Replacements in a minibinder against a DUF507 domain-containing protein

Target, a DUF507 domain-containing protein from Candidatus Moranbacteria (possibly a single domain of it): MKQADIKKSLLEELGLSGIPKEKQEQLVVKMTEVLLKRIFLETVNKLDEKNREEYAKMIENNPTPEELDEFLSSRINNYDEMINTIIENFKEEMKKKTENVN

Starting binder, 92 residues: MSDDEEDIDEIIRMAREAILKALKEGTDVSEVIKFFLEVLLEVLARTKDKKILKKVLRYILMTALFVMSIMFFKKLKKKEKRRKRKKKGKKD

Computed backbone of the complex, before any changes:
Amino acid sequence: MKQADIKKSLLEELGLSGIPKEKQEQLVVKMTEVLLKRIFLETVNKLDEKNREEYAKMIENNPTPEELDEFLSSRINNYDEMINTIIENFKEEMKKKTENVN
Amino acid sequence: MSDDEEDIDEIIRMAREAILKALKEGTDVSEVIKFFLEVLLEVLARTKDKKILKKVLRYILMTALFVMSIMFFKKLKKKEKRRKRKKKGKKD
Repeated sequence: MKQADIKKSLLEELGLSGIPKEKQEQLVVKMTEVLLKRIFLETVNKLDEKNREEYAKMIENNPTPEELDEFLSSRINNYDEMINTIIENFKEEMKKKTENVN
Repeated sequence: MSDDEEDIDEIIRMAREAILKALKEGTDVSEVIKFFLEVLLEVLARTKDKKILKKVLRYILMTALFVMSIMFFKKLKKKEKRRKRKKKGKKD
């Protein structure tokens, strides 16, 4: 399967295939940034003051992605569910916005 | 484990190092995200295994959270140092 075919399929699922190609890339990058910022802000919100202090110390020591994942998953109840909920809500918002433009 | 899976792990490792280096040099967040998307597309072209894709996506997410955390806490540290200097100068 070619990368171009994969890109086309992803754009169609997100409801962006009808937009000019130049704007498609800009929108995908922007949408990804918004999604990641939402996950980041909620992650910080779910850490109490003590865990935020420990988190800050760990960040200073350049943790691996695996170390970071273990810390957040162990200190935030149902962290995977939180992430999945944010992603699903975001996907629904994007579908509604593209439908309203049409 | 296939040779494609070992190649994918190596690509992910190299991408992480390149991203961390670029962030130390002040690379724009949008360019980092474009690079993540390119890595994801390369992995999708090499494998159809959903377990590997899930691992790659999780790895990218954690790397992005790390990047945003560095920027966030650097900002807080600068504000804390300025407050401490003002407090010390006020006492003197």

The site is mostly helical. Binder helix 3 lies on a hydrophobic target surface that includes Leu36, Ile39, Phe40, Tyr55 and Ile59, bordered by the acidic Glu60, Asp69 and Asp80. Helix 2 meets target residues from Val29 to Glu33 and from Gln3 to Lys7, while helix 1 reaches the target loop around Pro63. All structures and binding effects here are computed, and none has been tested by experiment. Each mutant is made from, and compared with, the best design so far, initially the starting binder.

1. In the R16E, L61I mutant, predicted recognition of the target is intact. Binder Arg16 hydrogen-bonds to the backbone of target Pro63 and rests on Pro65, whereas glutamate only grazes Pro65. At binder position 61, isoleucine keeps leucine's contact with target Ile39 but loses Ile83. A new salt bridge from binder Lys34 to target Glu25 may offset these losses. The starting binder is retained.

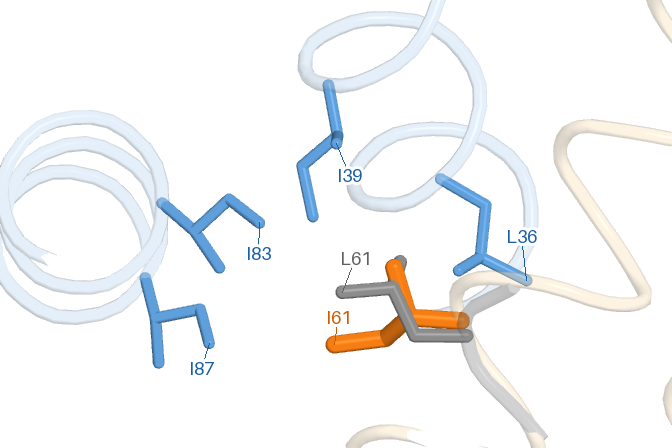
L61I beside target Leu36, Ile39, Ile83 and Ile87, with the old side chain gray, the new one orange and target residues blue. In every panel, a dashed line is a polar contact in that particular model; the description keeps to bonds found in a majority of the models.

2. For the R58E, Y59I, F66N mutant, the computed verdict is a severely impaired binder. Binder Arg58 forms salt bridges with target Asp69 and Asp80 and a hydrogen bond with Ser73. Binder Tyr59 lies on target Pro65, and binder Phe66 on target Ile59, Asn62 and Pro63. The mutant cannot be placed reliably on the target, so its contacts are unknown. Repulsion between glutamate and the aspartates is plausible, as is the loss of aromatic packing. The mutant is dropped.

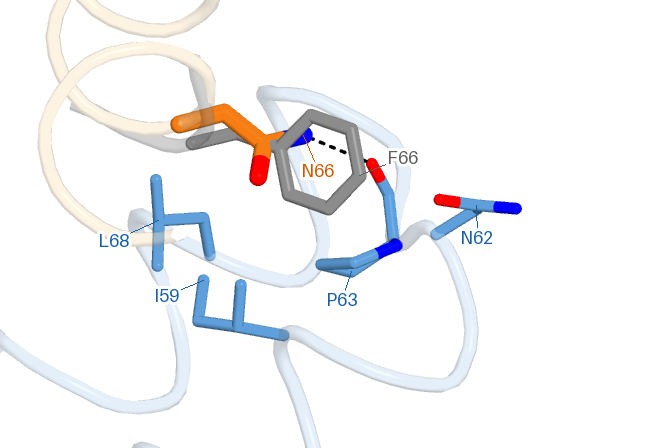
F66N with target Ile59, Asn62, Pro63 and Leu68.

3. E42Q and I70V are expected to leave affinity about the same. Binder Glu42 hydrogen-bonds to target Gln3, which glutamine merely brushes, suggesting that this bond contributes little. At binder position 70, isoleucine and valine both make only slight contact with target Ile59. Neither replacement is kept.

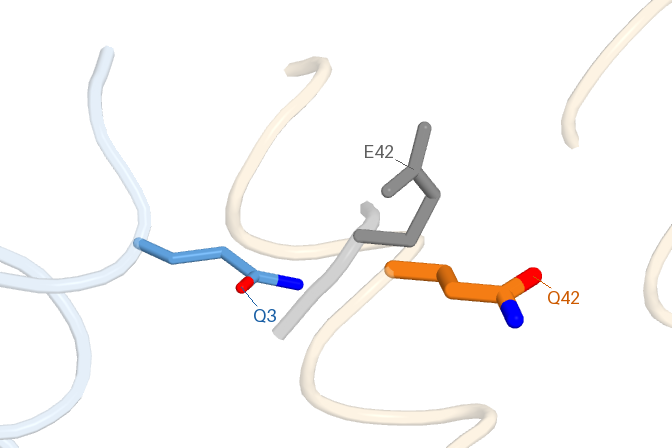
E42Q with target Gln3.

4. According to the model, L44R, R58A and L65Q together likely diminish binding. Binder Ala58 has none of arginine's links to target Asp69, Asp80 and Ser73. Binder Gln65 still lies on target Ile39 and Phe40, but offers them a polar amide in place of leucine's hydrocarbon. Binder Arg44 loosens the contact with target Ile6. Any of these could contribute, and the starting binder stays.

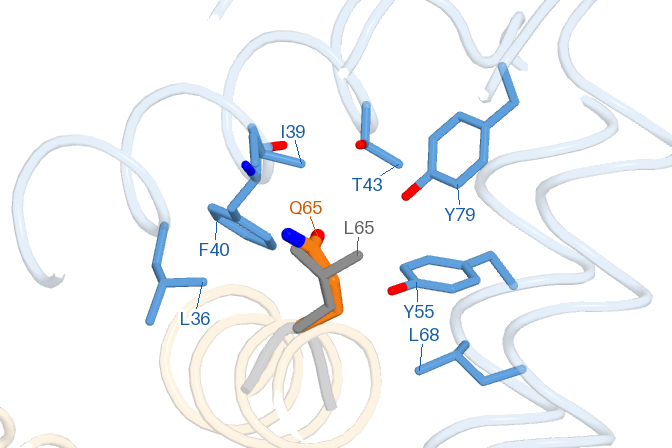
L65Q among target Leu36, Ile39, Phe40 and Tyr79.

5. In the A45I, L65F, F66W mutant, modeled recognition is far poorer. Yet each larger side chain gains contact. Binder Ile45 settles on target Gln3 and Ile6, binder Phe65 adds target Thr43 and Leu72, and binder Trp66 hydrogen-bonds to the backbone of target Ile59. In helix 2, Leu41 loses target Lys7 and Glu42 loses target Gln3. The extra bulk may strain the fit, though the contacts alone do not explain so large a drop. The mutant is discarded.

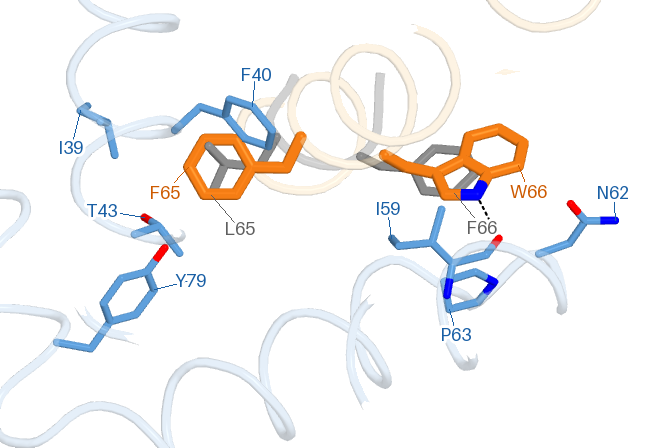
L65F and F66W with target Ile39, Phe40, Thr43, Ile59 and Pro63.

6. For the V29F, F36L mutant, the predicted verdict is an improved binder. Binder Val29 scarcely reaches target Glu33, while the longer phenylalanine lies against it, probably extending the covered surface. Binder Leu37 also gains target Thr32. Binder position 36 has no lasting target contact with either side chain, so any effect there is presumably indirect. The pair, whose effects are not separated, is carried forward as the best design so far.

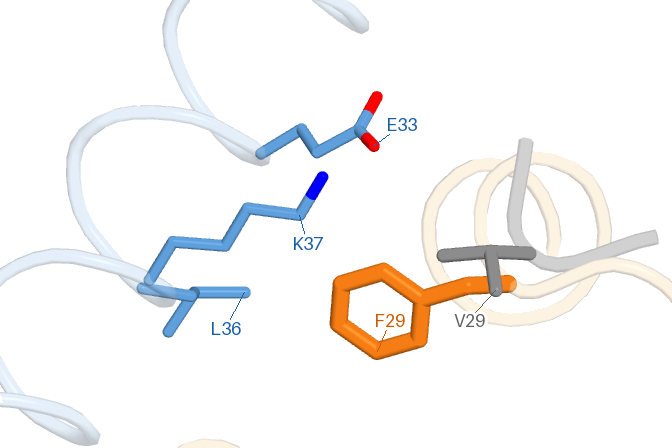
V29F with target Glu33, Leu36 and Lys37.

7. Y59K, F66M and M68A are expected to raise affinity. Binder Lys59 keeps tyrosine's contact with target Pro65 and adds a salt bridge to Glu66. Binder Met66 holds target Asn62 and Pro63 but gives up Ile59, and binder Ala68 keeps target Phe40 while releasing Leu36 and Lys37. Binder Arg16 and Leu20 now engage target Asn62, and binder Ser30 hydrogen-bonds to target Glu33. The new charge pair and a closer seating of helix 1 may both help. All three replacements join the best design so far.

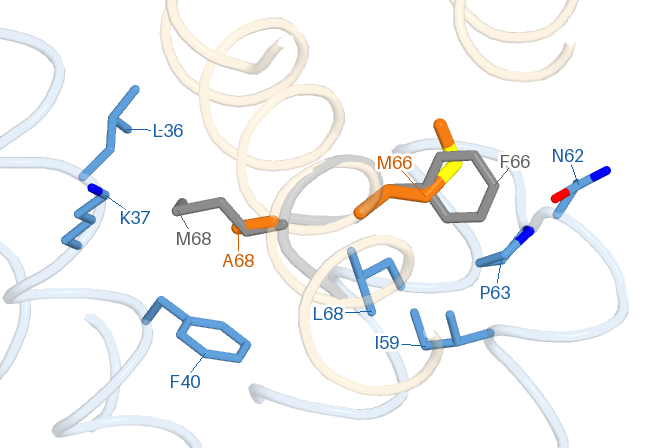
F66M and M68A with target Leu36, Phe40, Ile59, Asn62 and Pro63.

8. In the model, L44Y and A68L likely have little net effect on binding. Binder Leu68 regains target Leu36 and Lys37, which alanine does not reach, while binder Tyr44 loses leucine's contact with target Ile6. The hydrogen bond from binder Ser30 and a salt bridge from binder Glu38 to target Lys7 also disappear. Gains and losses may cancel, and neither replacement is adopted.

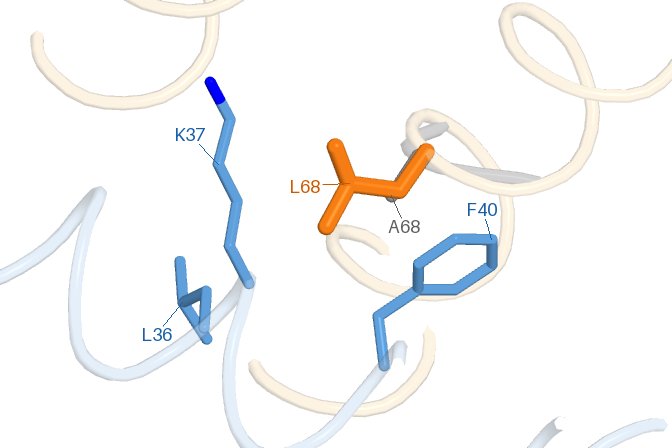
A68L with target Leu36, Lys37 and Phe40.

9. In the S30H, L61V mutant, computed recognition is preserved. Binder His30 hydrogen-bonds to target Glu33, as serine does, and also leans on Val29. At binder position 61, valine trades leucine's contact with target Ile83 for one with Leu36. Each replacement keeps the general chemistry of its position, which may explain the tolerance. The best design so far stands.

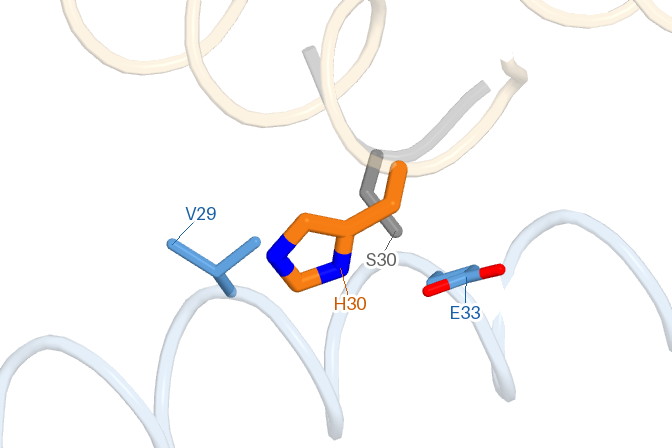
S30H with target Val29 and Glu33.

10. For the I33V, T47V, A64G mutant, the modeled verdict is an equivalent binder. Binder Val33 retains target Val29, Thr32 and Glu33 but lacks isoleucine's reach to Leu36. Binder Gly64, without alanine's methyl group, also largely releases target Leu36. Binder position 47, in a loop, has no stable contact before or after. Modest trimming around target Leu36 seems acceptable, but the mutant is not kept.

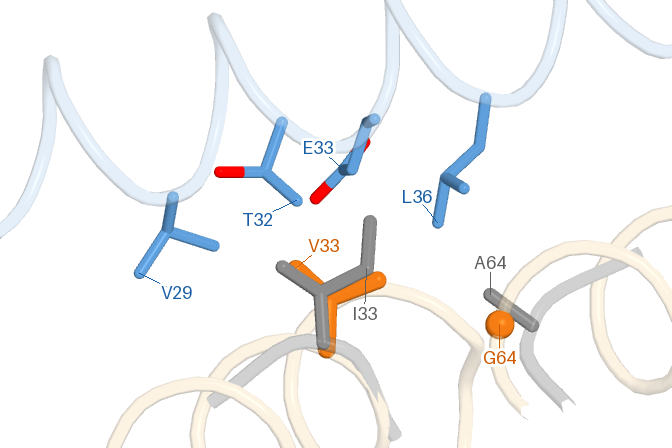
I33V and A64G with target Val29, Thr32, Glu33 and Leu36.

11. L41D, L61F and F72M are expected to leave affinity roughly unchanged. Binder Asp41 exchanges leucine's packing against target Gln3, Ile6 and Lys7 for a salt bridge to Lys7, which binder Glu38 loses. Binder Phe61 adds target Leu36 and Ile39 to Ile83. Binder Met72 keeps target Phe40 and adds target Lys37 and Leu41. Wider contact along helix 3 may balance the losses along helix 2. Nothing is carried forward.

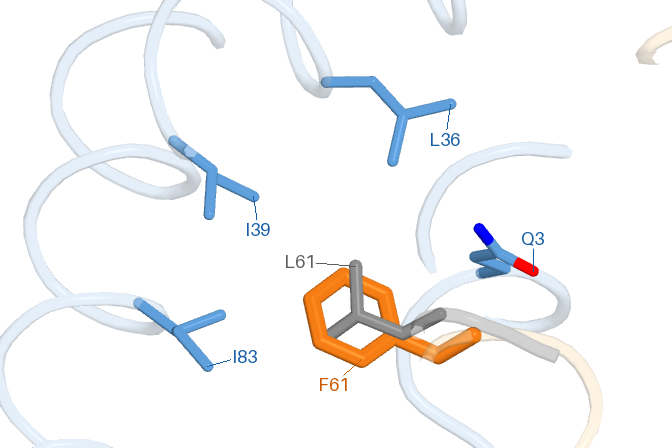
L61F with target Leu36, Ile39 and Ile83.

12. From what the model says, A45I and K59L likely weaken binding. Binder Leu59 lies on target Pro65 and Glu66 but cannot form lysine's salt bridge. Binder Ile45 presses on target Gln3, which alanine only skims, and binder Glu38 loses target Lys7. The result fits a useful charge at position 59, although A45I also appears in mutant 5 and may share the cost. Both are set aside.

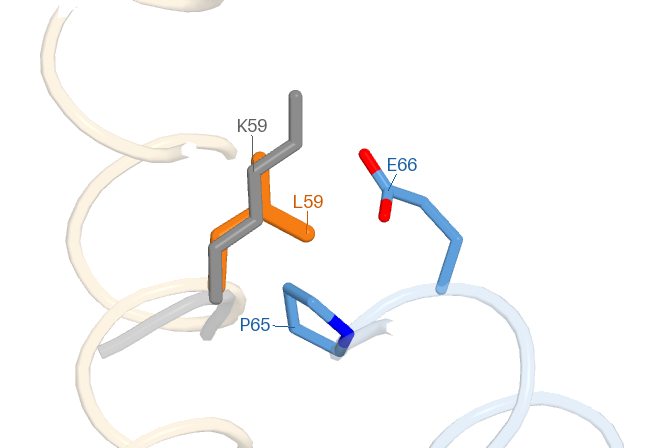
K59L with target Pro65 and Glu66.

13. In the R16I, K34D, L65K mutant, predicted recognition is much poorer. No dependable bound arrangement emerges, so only the old contacts offer clues. Isoleucine cannot make binder Arg16's hydrogen bonds to the backbone of target Asn62 and Pro63, and aspartate lacks the long chain that binder Lys34 rests on target Val29. Binder Lys65 would put a charge against target Ile39 and Phe40. That seems the likeliest cause, since mutant 1 tolerates losing Arg16. The mutant is dropped.

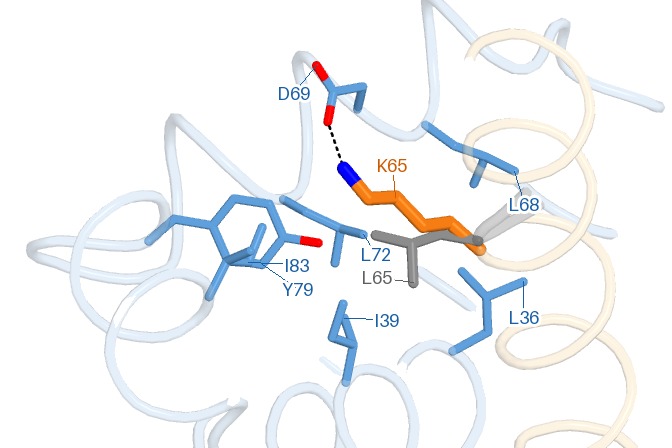
L65K among target Leu36, Ile39, Leu68, Leu72 and Tyr79.

14. For the E38Q, A45S mutant, the computed verdict is a comparable binder. Binder Glu38 pairs with target Lys7 but also sits near the negative Glu25. Neutral glutamine gives up both attraction and repulsion, which may cancel. Binder Ser45, like alanine, only brushes the target's N-terminal residues. The best design so far is unchanged.

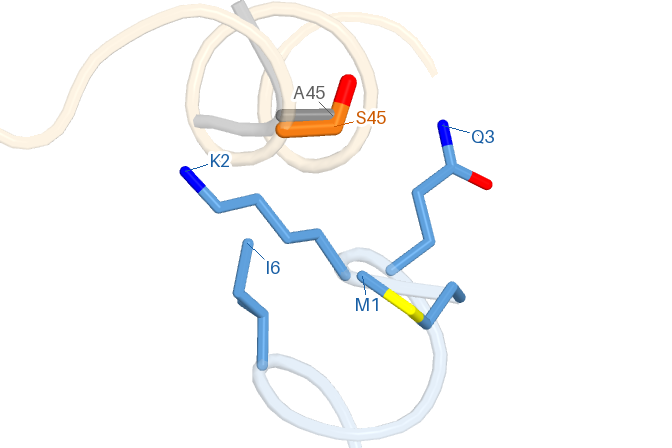
A45S with target Met1, Lys2, Gln3 and Ile6.

15. I33K and F72L are expected to lower affinity sharply. Binder Lys33 forms a salt bridge with target Glu33 but loses isoleucine's contacts with Thr32 and Leu36, and binder Phe29 and Ser30 both let go of target Glu33. Binder Leu72 keeps target Phe40 and adds Lys37. Because valine at 33 and methionine at 72 are tolerated, the charge at 33 is the stronger suspect. Neither replacement is kept.

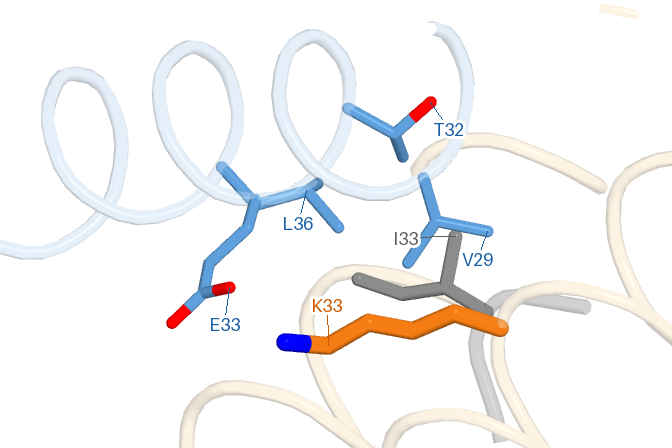
I33K with target Val29, Thr32, Glu33 and Leu36.

16. According to the model, S30L and S69D likely diminish binding greatly. Binder Leu30 touches target Val29 but loses serine's hydrogen bond to Glu33. Binder Asp69 keeps serine's hydrogen bond to target Tyr55, yet its carboxylate lies against Phe40 and Ile59. Burying that charge probably costs more, since mutant 8 also loses the Ser30 bond without a clear penalty. The mutant is discarded.

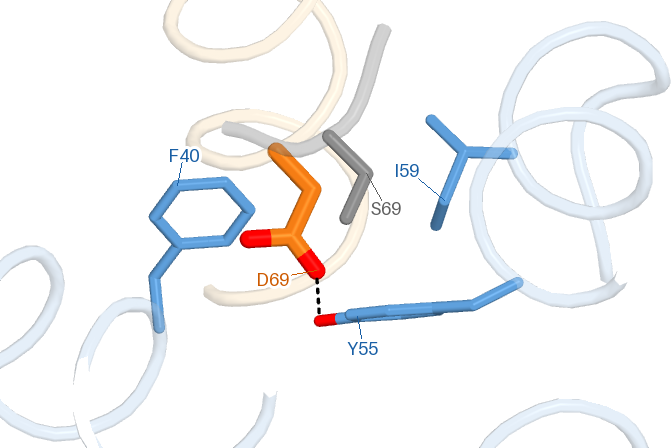
S69D with target Phe40, Tyr55 and Ile59.

17. In the L41T, L44F mutant, modeled recognition is maintained. Binder Thr41 loses leucine's contacts with target Gln3, Ile6 and Lys7, while binder Phe44 rests on target Ile6 as leucine does. Binder Glu38 again loses target Lys7. This end of the interface appears to contribute little, and the mutant is not adopted.

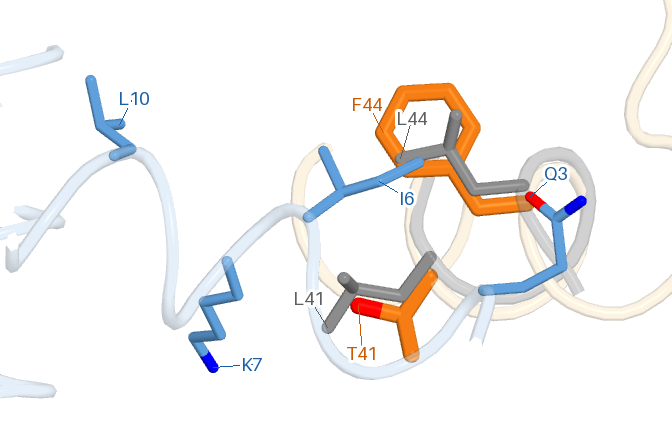
L41T and L44F with target Gln3, Ile6, Lys7 and Leu10.

The best design overall is mutant 7, carrying V29F, F36L, Y59K, F66M and M68A. It is predicted to bind far better than the starting binder, with a confidently modeled interface.

Final binder: MSDDEEDIDEIIRMAREAILKALKEGTDFSEVIKFLLEVLLEVLARTKDKKILKKVLRKILMTALMVASIMFFKKLKKKEKRRKRKKKGKKD

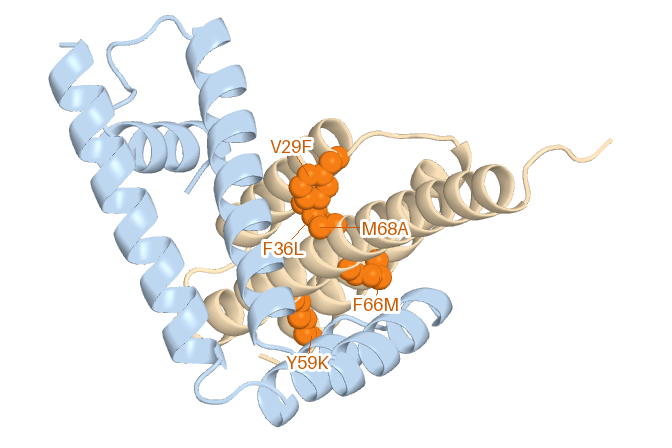
The final complex, with the target pale blue, the binder pale orange and side chains that differ from the start as orange spheres.

The predictions favor a hydrophobic center with complementary charges at its rim, though every mutant combines replacements, so single-position preferences are inferred. In helix 3, they favor Leu65 on target Ile39 and Phe40, a small neutral Ser69 bonded to target Tyr55, and Met66 by the target's Pro63 loop. Positive Arg58 and Lys59 suit target Asp69, Asp80 and Glu66. Binder Met62, Phe73 and Lys77 also contact the target but are never varied. In helix 2, the predictions favor Phe29 over target Glu33, Leu36 and Lys37, with isoleucine or valine at 33.

Binder positions 61 and 68 accept nonpolar side chains of several sizes, and positions 38, 41 and 42, facing the target's N-terminal helix, are permissive. The predictions argue against charges at binder positions 33, 65 and 69, removing the positive charge at 58 or 59, and adding bulk at 45, 65 and 66 together. An extra contact or salt bridge does not by itself improve predicted binding.